Scientist: The target is the ribosome assembly RNA-binding protein YhbY from Acanthopleuribacteraceae: MEAMKVTPKQRRFLKAQSHHLKPLIQLGKEGPSAGFLRQLEEQINAHELIKVKVLGNCLAEKEEIEAAVGSVGVTVVQKIGHIYTFFRQREENSNFDLDE

The starting nanobody, numbered sequentially along its chain, is: QVQLQESGGGLVQAGGSLRLSCAASGNTSSIFLMGWYRQAPGKEREFVAGIFEGLTYYADSVKGRFTISRDNAKNTVYLQMNSLKPEDTAVYYCAASTDDSPYDYWGQGTQVTVSS

In silico complex, binder last:
């Protein structure tokens, strides 16, 4: 499944709605492992828009992290410092309506 | 400068409905995002719903019961609140953003009280 491509307007909206969120998952020295991706899928299915903190001991490069989350259909909304904002809309009962 | 004025709050029995309105005035062409927050006594202010040009987002606690809408001609945002519960009791605040910064302008709030 490919990550949803978001328009500039959708990205702006998602960024604004993420302001008050705190990171739910930490990405540490194991990098974007199968265990991390399982956690990510559980949390993003529950909340759709989440933050993940990349710990100082994570050796994975930005490109590796983003490719891994993309492989499970997750969109990178933004990265500020060590914190990613990730989005994947549920097919049903989404809290978001992003139809332009 | 943007000013926001809420209306429509009141006392209602559980299961009832209310419709909140928020009229924006001043430099309204600069408004990017409008939304609703609420704050119950002794609790932190929490997000309820947001809207930008048809894009919407709802908090889990209100999804399916509340509907946000916007009338651009009147510079007014609405919150239709159905199936109200005592837990919805709070002061409801209208908020707006004029750039990518989240919600910089706030109304004075309108009280919603839901009795069981």
């Amino acid at each position: 499944m490919e990550a949803m491509k978001v328009t500039p307007k959708q990205r702006r909206f998602l960024k604004a709605q993420s302001h008050h969120l705190k990171p739910l998952i930490q990405l540490g020295k194991e990098g974007p492992s199968a265990g991390f991706l399982r956690q990510l899928e559980e949390q993003i299915n529950a909340h759709e828009l989440i933050k993940v903190k990349v710990l100082g001991n994570c050796l994975a490069e930005k490109e590796e992290i983003e490719a891994a989350v993309g492989s499970v259909g997750v969109t990178v909304v933004q990265k500020i410092g060590h914190i990613y904002t990730f989005f994947r809309q549920r097919e049903e009962n989404s809290n978001f309506d992003l139809d332009e | 400068q943007v000013q926001l004025q809420e209306s429509g709050g009141g006392l209602v029995q559980a299961g009832g409905s209310l419709r909140l309105s928020c009229a924006a005035s001043g430099n309204t062409s600069s408004i990017f995002l409008m939304g609703w927050y609420r704050q119950a006594p002794g609790k932190e202010r929490e997000f309820v719903a947001g809207i930008f040009e048809g894009l919407t987002y709802y908090a889990d606690s209100v999804k399916g019961r509340f509907t946000i809408s916007r009338d651009n001609a009147k510079n007014t945002v609405y919150l239709q609140m159905n199936s109200l519960k005592p837990e919805d009791t709070a002061v409801y605040y209208c908020a707006a953003s004029t750039d990518d910064s989240p919600y910089d302008y706030w109304g004075q709030g309108t009280q919603v009280t839901v009795s069981s």

All structures and outcomes here are computed predictions, so real binding may differ.

The first trial is Leu33Ile+Leu55Phe in the binder. What happens?

Colleague: Leu33 touches target Phe13 and Ala16, and Leu55 touches target Lys9, Gln10, Phe13 and Leu98. The pair is predicted to be tolerated, ranking about level, so the starting design remains the baseline. Ile33 loses Ala16, while Phe55 also reaches target Asp99 and Glu100, possibly an even trade.

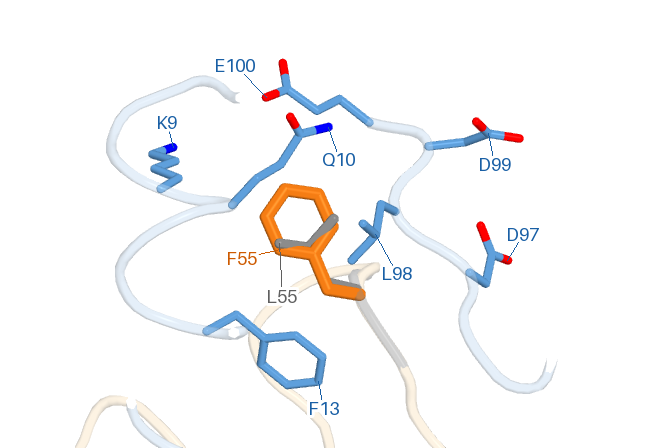
Leu55Phe is shown with the old side chain gray, the new one orange and target residues, including Lys9, Phe13 and Leu98, blue. Throughout, dashed lines are the polar contacts of just the one model drawn; some don't hold up in repeat predictions, and the text doesn't count them.

Scientist: What about Leu55Lys+Pro102Ser?

Colleague: Leu55 lies against target Lys9, Gln10, Phe13 and Leu98, and Pro102, in CDR3, against target His19. The variant scores far below the baseline. It has no reliable placement on the target, so contacts cannot explain this, though a positive charge beside Lys9 may be unfavorable.

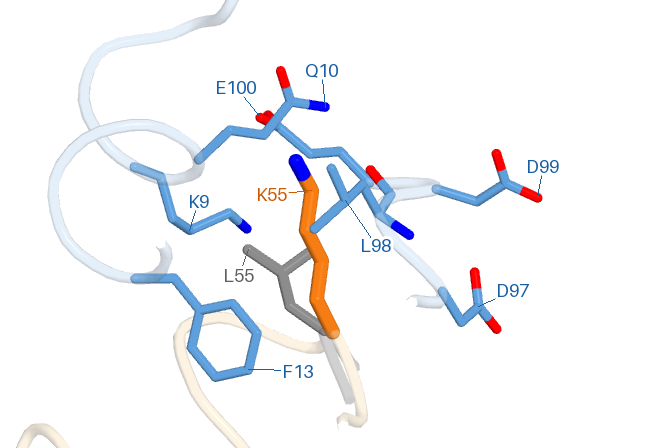
Leu55Lys is overlaid on the baseline pose near target Lys9, Phe13 and Leu98.

Scientist: And Thr56Pro+Tyr57Phe, in CDR2?

Colleague: Thr56 hydrogen-bonds to target Asp97, backbone to backbone, and Tyr57 touches target Phe13, Gln17, Asn95 and Phe96. This is a large predicted loss. The binding geometry is uncertain, but proline lacks an amide hydrogen and could disrupt the backbone pairing.

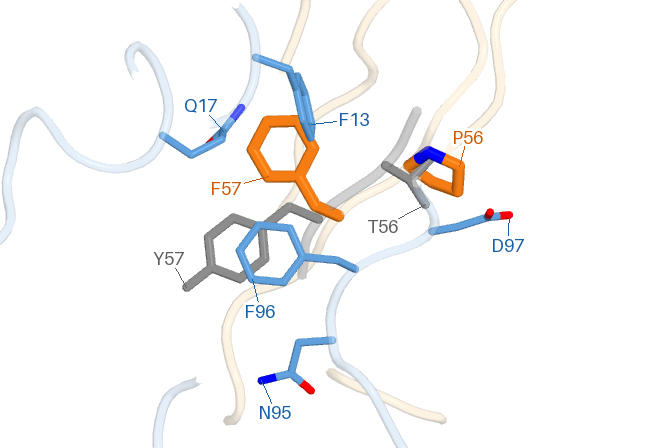
Thr56Pro+Tyr57Phe is overlaid on the baseline pose near target Phe13, Gln17 and Asp97.

Scientist: How does Gly50Met+Tyr57Thr fare?

Colleague: Gly50 only grazes target Phe13 and Gln17, both of which Tyr57 contacts. The pair ranks worse. Met50 meets Phe13, Thr57 hydrogen-bonds to the target's Asn95 backbone, and binder Phe52 reaches target Arg12. However, binder Tyr103 loses its hydrogen bond to Gln17, which may outweigh those additions.

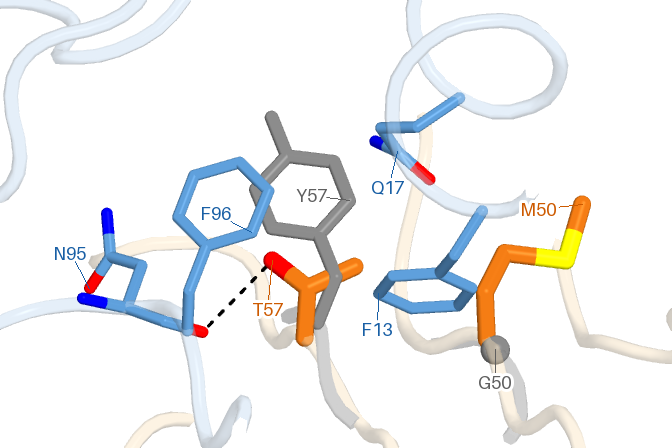
Gly50Met+Tyr57Thr appears with target Phe13, Gln17, Asn95 and Phe96.

Scientist: What does Phe32Trp+Leu33Ile do in CDR1?

Colleague: Phe32 rests on target Arg12 and Ala16, and Leu33 on target Phe13 and Ala16. The variant comes out ahead in the prediction and becomes the baseline. Trp32 spans all three residues, while Ile33 keeps only Phe13. The broader ring may cover this helix better, although neither mutation is tested alone.

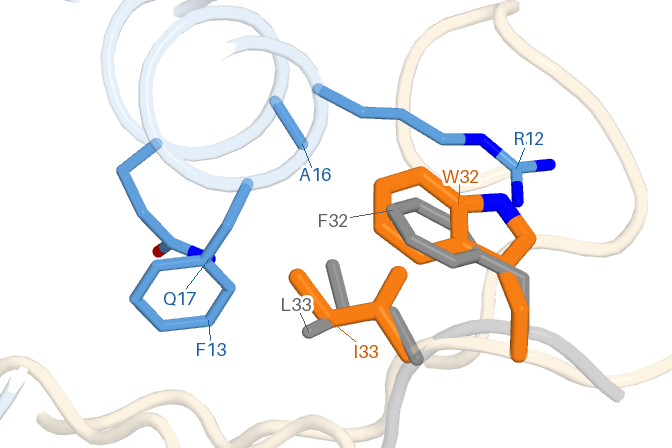
Phe32Trp+Leu33Ile appears with target Arg12, Phe13 and Ala16.

Scientist: What comes of Glu53Tyr+Thr56Trp?

Colleague: Glu53 holds target Lys9 through packing, a salt bridge and a backbone hydrogen bond, while Thr56 pairs with the target's Asp97 backbone. The change is predicted to be severely damaging. No dependable pose emerges, so the loss of the negative charge facing Lys9 is only a plausible cause.

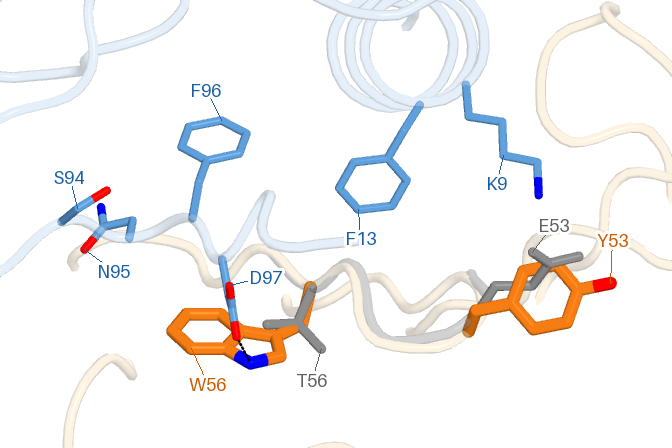
Glu53Tyr+Thr56Trp is shown with target Lys9, Phe13 and Asp97.

Scientist: And Phe52Trp+Gly54Ala?

Colleague: In CDR2, Phe52 touches target Lys9 and Phe13, while Gly54 brushes target Asp97 and Asp99. This scores above the baseline, and both mutations carry forward. Trp52 adds target Arg12, and Ala54 stays peripheral. Binder Leu55 gains target Glu100, but binder Trp32 loses Phe13, binder Phe47 loses target Gln17, and binder Glu53 loses its backbone bond to Lys9. Tryptophan suits the flat, charged end of arginine, which may help, though alanine could also stiffen the loop.

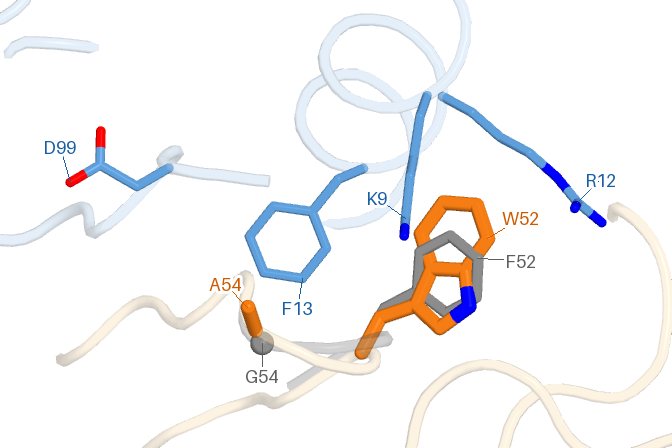
Phe52Trp+Gly54Ala appears with target Lys9, Arg12, Phe13 and Asp99.

Scientist: How about Asp100Gly+Pro102Lys in CDR3?

Colleague: Asp100 forms a salt bridge with target Arg12, and Pro102 now touches target Ala16 and His19. The pair ranks far worse. Gly100 makes almost no contact, Lys102 keeps only His19, and binder Trp32 loses Ala16. Removing an acid and adding a base probably suits this positively charged helix poorly.

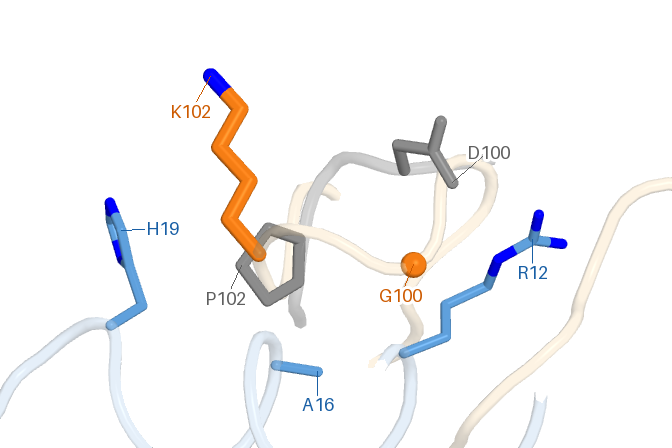
Asp100Gly+Pro102Lys is drawn beside target Arg12, Ala16 and His19.

Scientist: What happens with Ile51Phe+Ala54Tyr?

Colleague: Ile51 scarcely reaches target Phe13, and Ala54 only skims target Asp97 and Asp99. The variant comes out far behind in the prediction. It cannot be placed with confidence, so the cause is unclear; the bulky rings might distort CDR2.

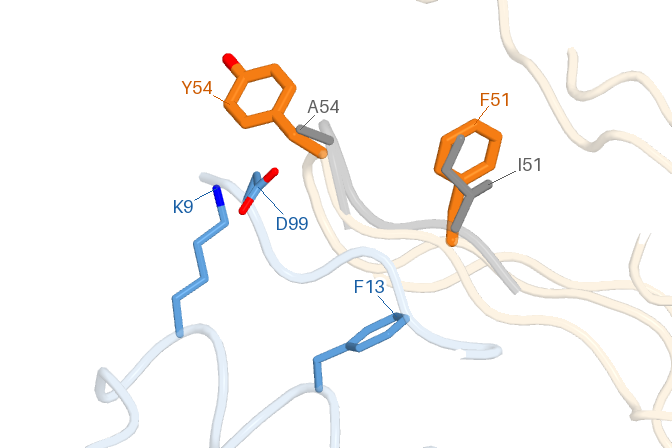
Ile51Phe+Ala54Tyr is overlaid on the baseline pose near target Lys9, Phe13 and Asp99.

Scientist: And Tyr58Asp+Pro102Arg?

Colleague: Tyr58 shares a backbone hydrogen bond with target Asn95, and Pro102 sits on target Ala16 and His19. The result is a predicted loss. Asp58 preserves the bond, while Arg102 keeps His19 but loses Ala16. New contacts elsewhere, including a bond from the binder's Ser101 backbone to His19, apparently do not compensate. Compact, rigid proline may fit better.

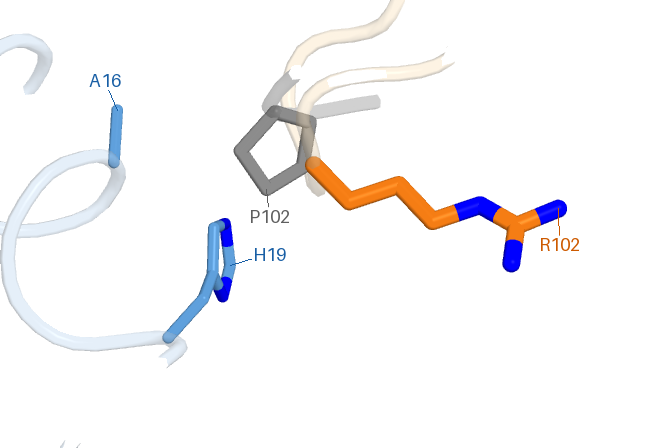
Pro102Arg appears with target Ala16 and His19.

Scientist: What does Tyr57His do?

Colleague: Tyr57 sits among target Phe13, Gln17, Asn95 and Phe96. The mutation is predicted to be advantageous and joins the baseline. His57 keeps those contacts and adds a hydrogen bond to Gln17, which binder Phe47 also touches again. The likely benefit is a ring that both packs and offers a well-placed nitrogen to the glutamine.

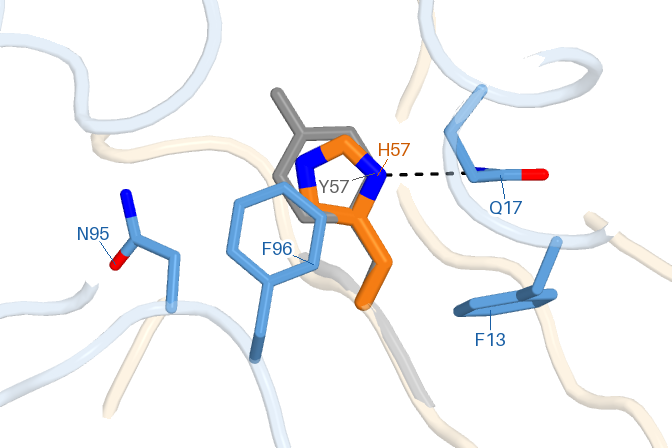
Tyr57His is shown among target Phe13, Gln17, Asn95 and Phe96.

Scientist: How does Trp52Glu+His57Phe compare?

Colleague: Trp52 covers target Lys9, Arg12 and Phe13, and His57 hydrogen-bonds to target Gln17. The pair scores far below the baseline. Glu52 loses Arg12 despite their opposite charges, Phe57 packs without the hydrogen bond, and binder Tyr103 stops packing against Gln17. Both the lost aromatic surface and the lost bond may matter.

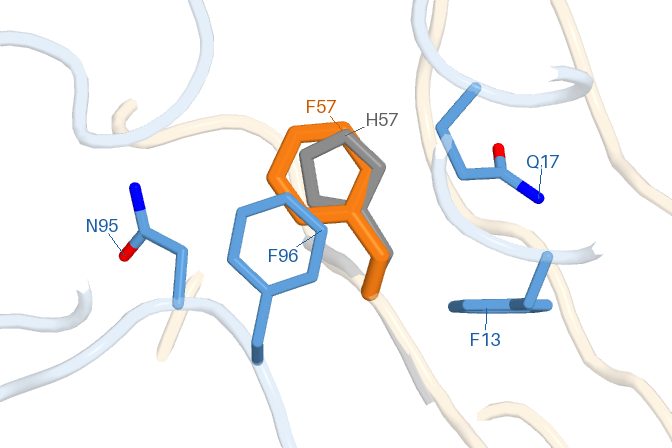
His57Phe appears with target Phe13, Gln17, Asn95 and Phe96.

Scientist: What about Pro102Asn+Tyr103Phe?

Colleague: Pro102 contacts target Ala16 and His19, while Tyr103 leans on target Gln17 and hydrogen-bonds to it. This ranks worse. Asn102 retains only His19, and Phe103 has no stable contact, suggesting that the tyrosine hydroxyl anchors that ring.

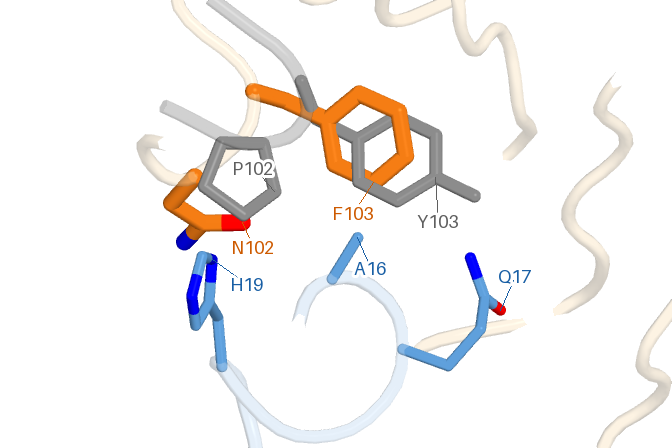
Pro102Asn+Tyr103Phe is drawn with target Ala16, Gln17 and His19.

Scientist: And Tyr58Thr+Tyr103Phe?

Colleague: Tyr58 pairs with the target's Asn95 backbone, and Tyr103 engages target Gln17. The variant comes out behind in the prediction. Thr58 keeps the backbone bond, but Phe103 again disengages, and binder Pro102 loses target Ala16. The missing hydroxyl is a shared suspect in these two trials, though neither isolates it.

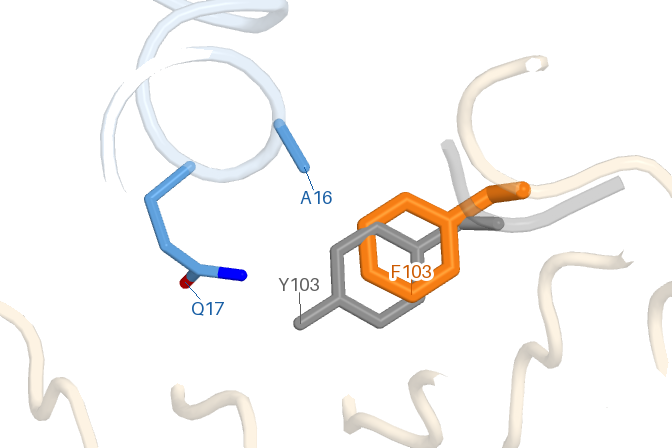
Tyr103Phe is shown beside target Ala16 and Gln17.

Scientist: What does His57Phe do alone?

Colleague: His57 touches target Phe13, Gln17, Asn95 and Phe96, with a hydrogen bond to Gln17. Replacing it is predicted to be damaging. Phe57 keeps the packing but cannot make that bond, which probably explains the drop. The larger loss with Trp52Glu included suggests that mutation has its own cost.

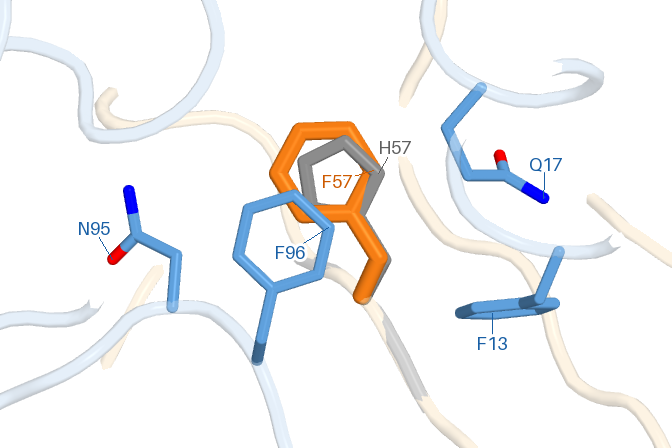
His57Phe is drawn among target Phe13, Gln17, Asn95 and Phe96.

Scientist: How does Leu55Tyr+Tyr58Asn fare?

Colleague: Leu55 now touches target Lys9, Phe13, Leu98 and Glu100, and Tyr58 bonds to the target's Asn95 backbone. The pair scores below the baseline. Tyr55 adds target Gln10 and Asp99, Asn58 keeps the bond, and the framework gains contacts. Yet binder Glu53 and Tyr103 lose their packing against target Lys9 and Gln17, respectively, so the new contacts may displace more useful ones.

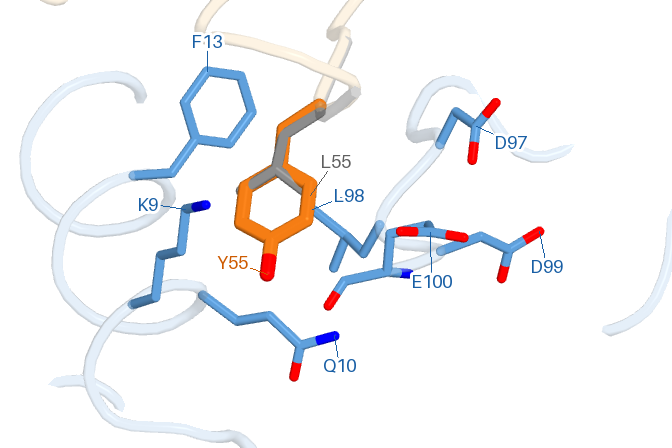
Leu55Tyr appears with target Lys9, Gln10, Phe13 and Asp97 through Glu100.

Scientist: What happens with Trp32Asp+Thr56Asp?

Colleague: Trp32 lies on target Arg12 and Ala16, and Thr56 pairs with the target's Asp97 backbone. This is a predicted loss. Asp32 trades packing for a salt bridge to Arg12, which gains other binder contacts too, while binder Pro102 and Tyr103 lose some packing. Asp56 keeps the backbone bond but puts a negative charge near Asp97. Repulsion and reduced packing could both contribute.

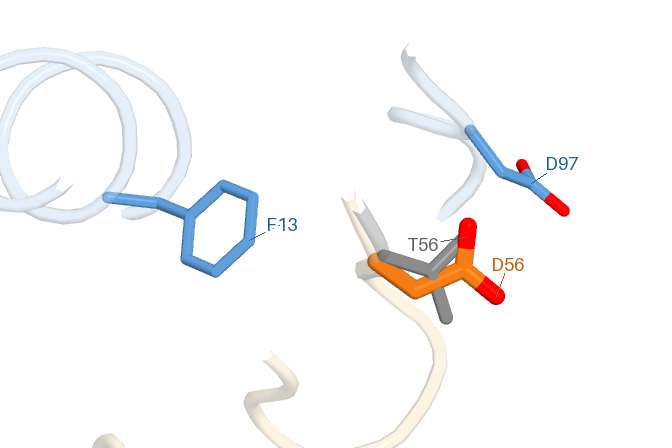
Thr56Asp is shown with target Phe13 and Asp97.

Scientist: Which design ranks best overall?

Colleague: The one carrying Phe32Trp+Leu33Ile+Phe52Trp+Gly54Ala+Tyr57His ranks far better than the start and has a confidently predicted interface. Its sequence is: QVQLQESGGGLVQAGGSLRLSCAASGNTSSIWIMGWYRQAPGKEREFVAGIWEALTHYADSVKGRFTISRDNAKNTVYLQMNSLKPEDTAVYYCAASTDDSPYDYWGQGTQVTVSS

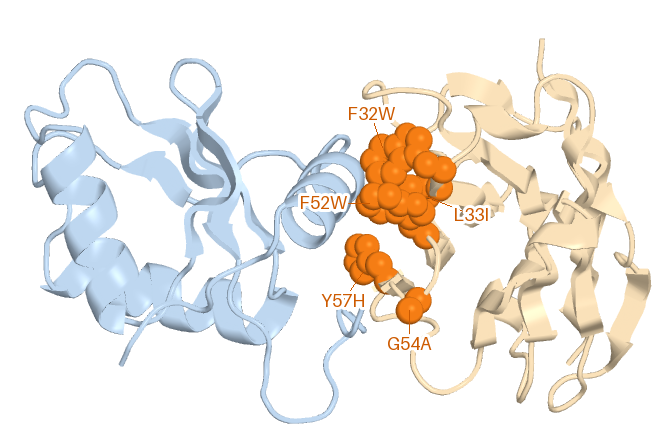
The final complex shows the target in pale blue and the binder in pale orange, with side chains that differ from the start as orange spheres.

Scientist: What does this target want from a binder?

Colleague: The predictions favor broad aromatic and nonpolar cover over the target helix bearing Lys9, Arg12, Phe13 and Ala16, supplied by binder Trp32, Ile33, Trp52 and Leu55. Binder acids Glu53 and Asp100 pair with that helix's positive charges, and compact Pro102 fits against target Ala16 and His19. At target Gln17 they favor rings that also hydrogen-bond, namely binder His57 and Tyr103, with the clearest evidence for His57. The target's loop at Asn95 and Asp97 pairs with the binder's backbone at positions 58 and 56, supported by framework Asp60 and Lys63.

The predictions argue against stripping the polar groups facing Gln17, removing the binder's salt-bridging acids or swapping its tryptophans for acids. They also disfavor proline, bulk or negative charge at binder position 56, large rings at 51 and 54, and replacing Tyr58 or Pro102. Most of these warnings rest on paired mutations, so the blame for any one residue remains uncertain.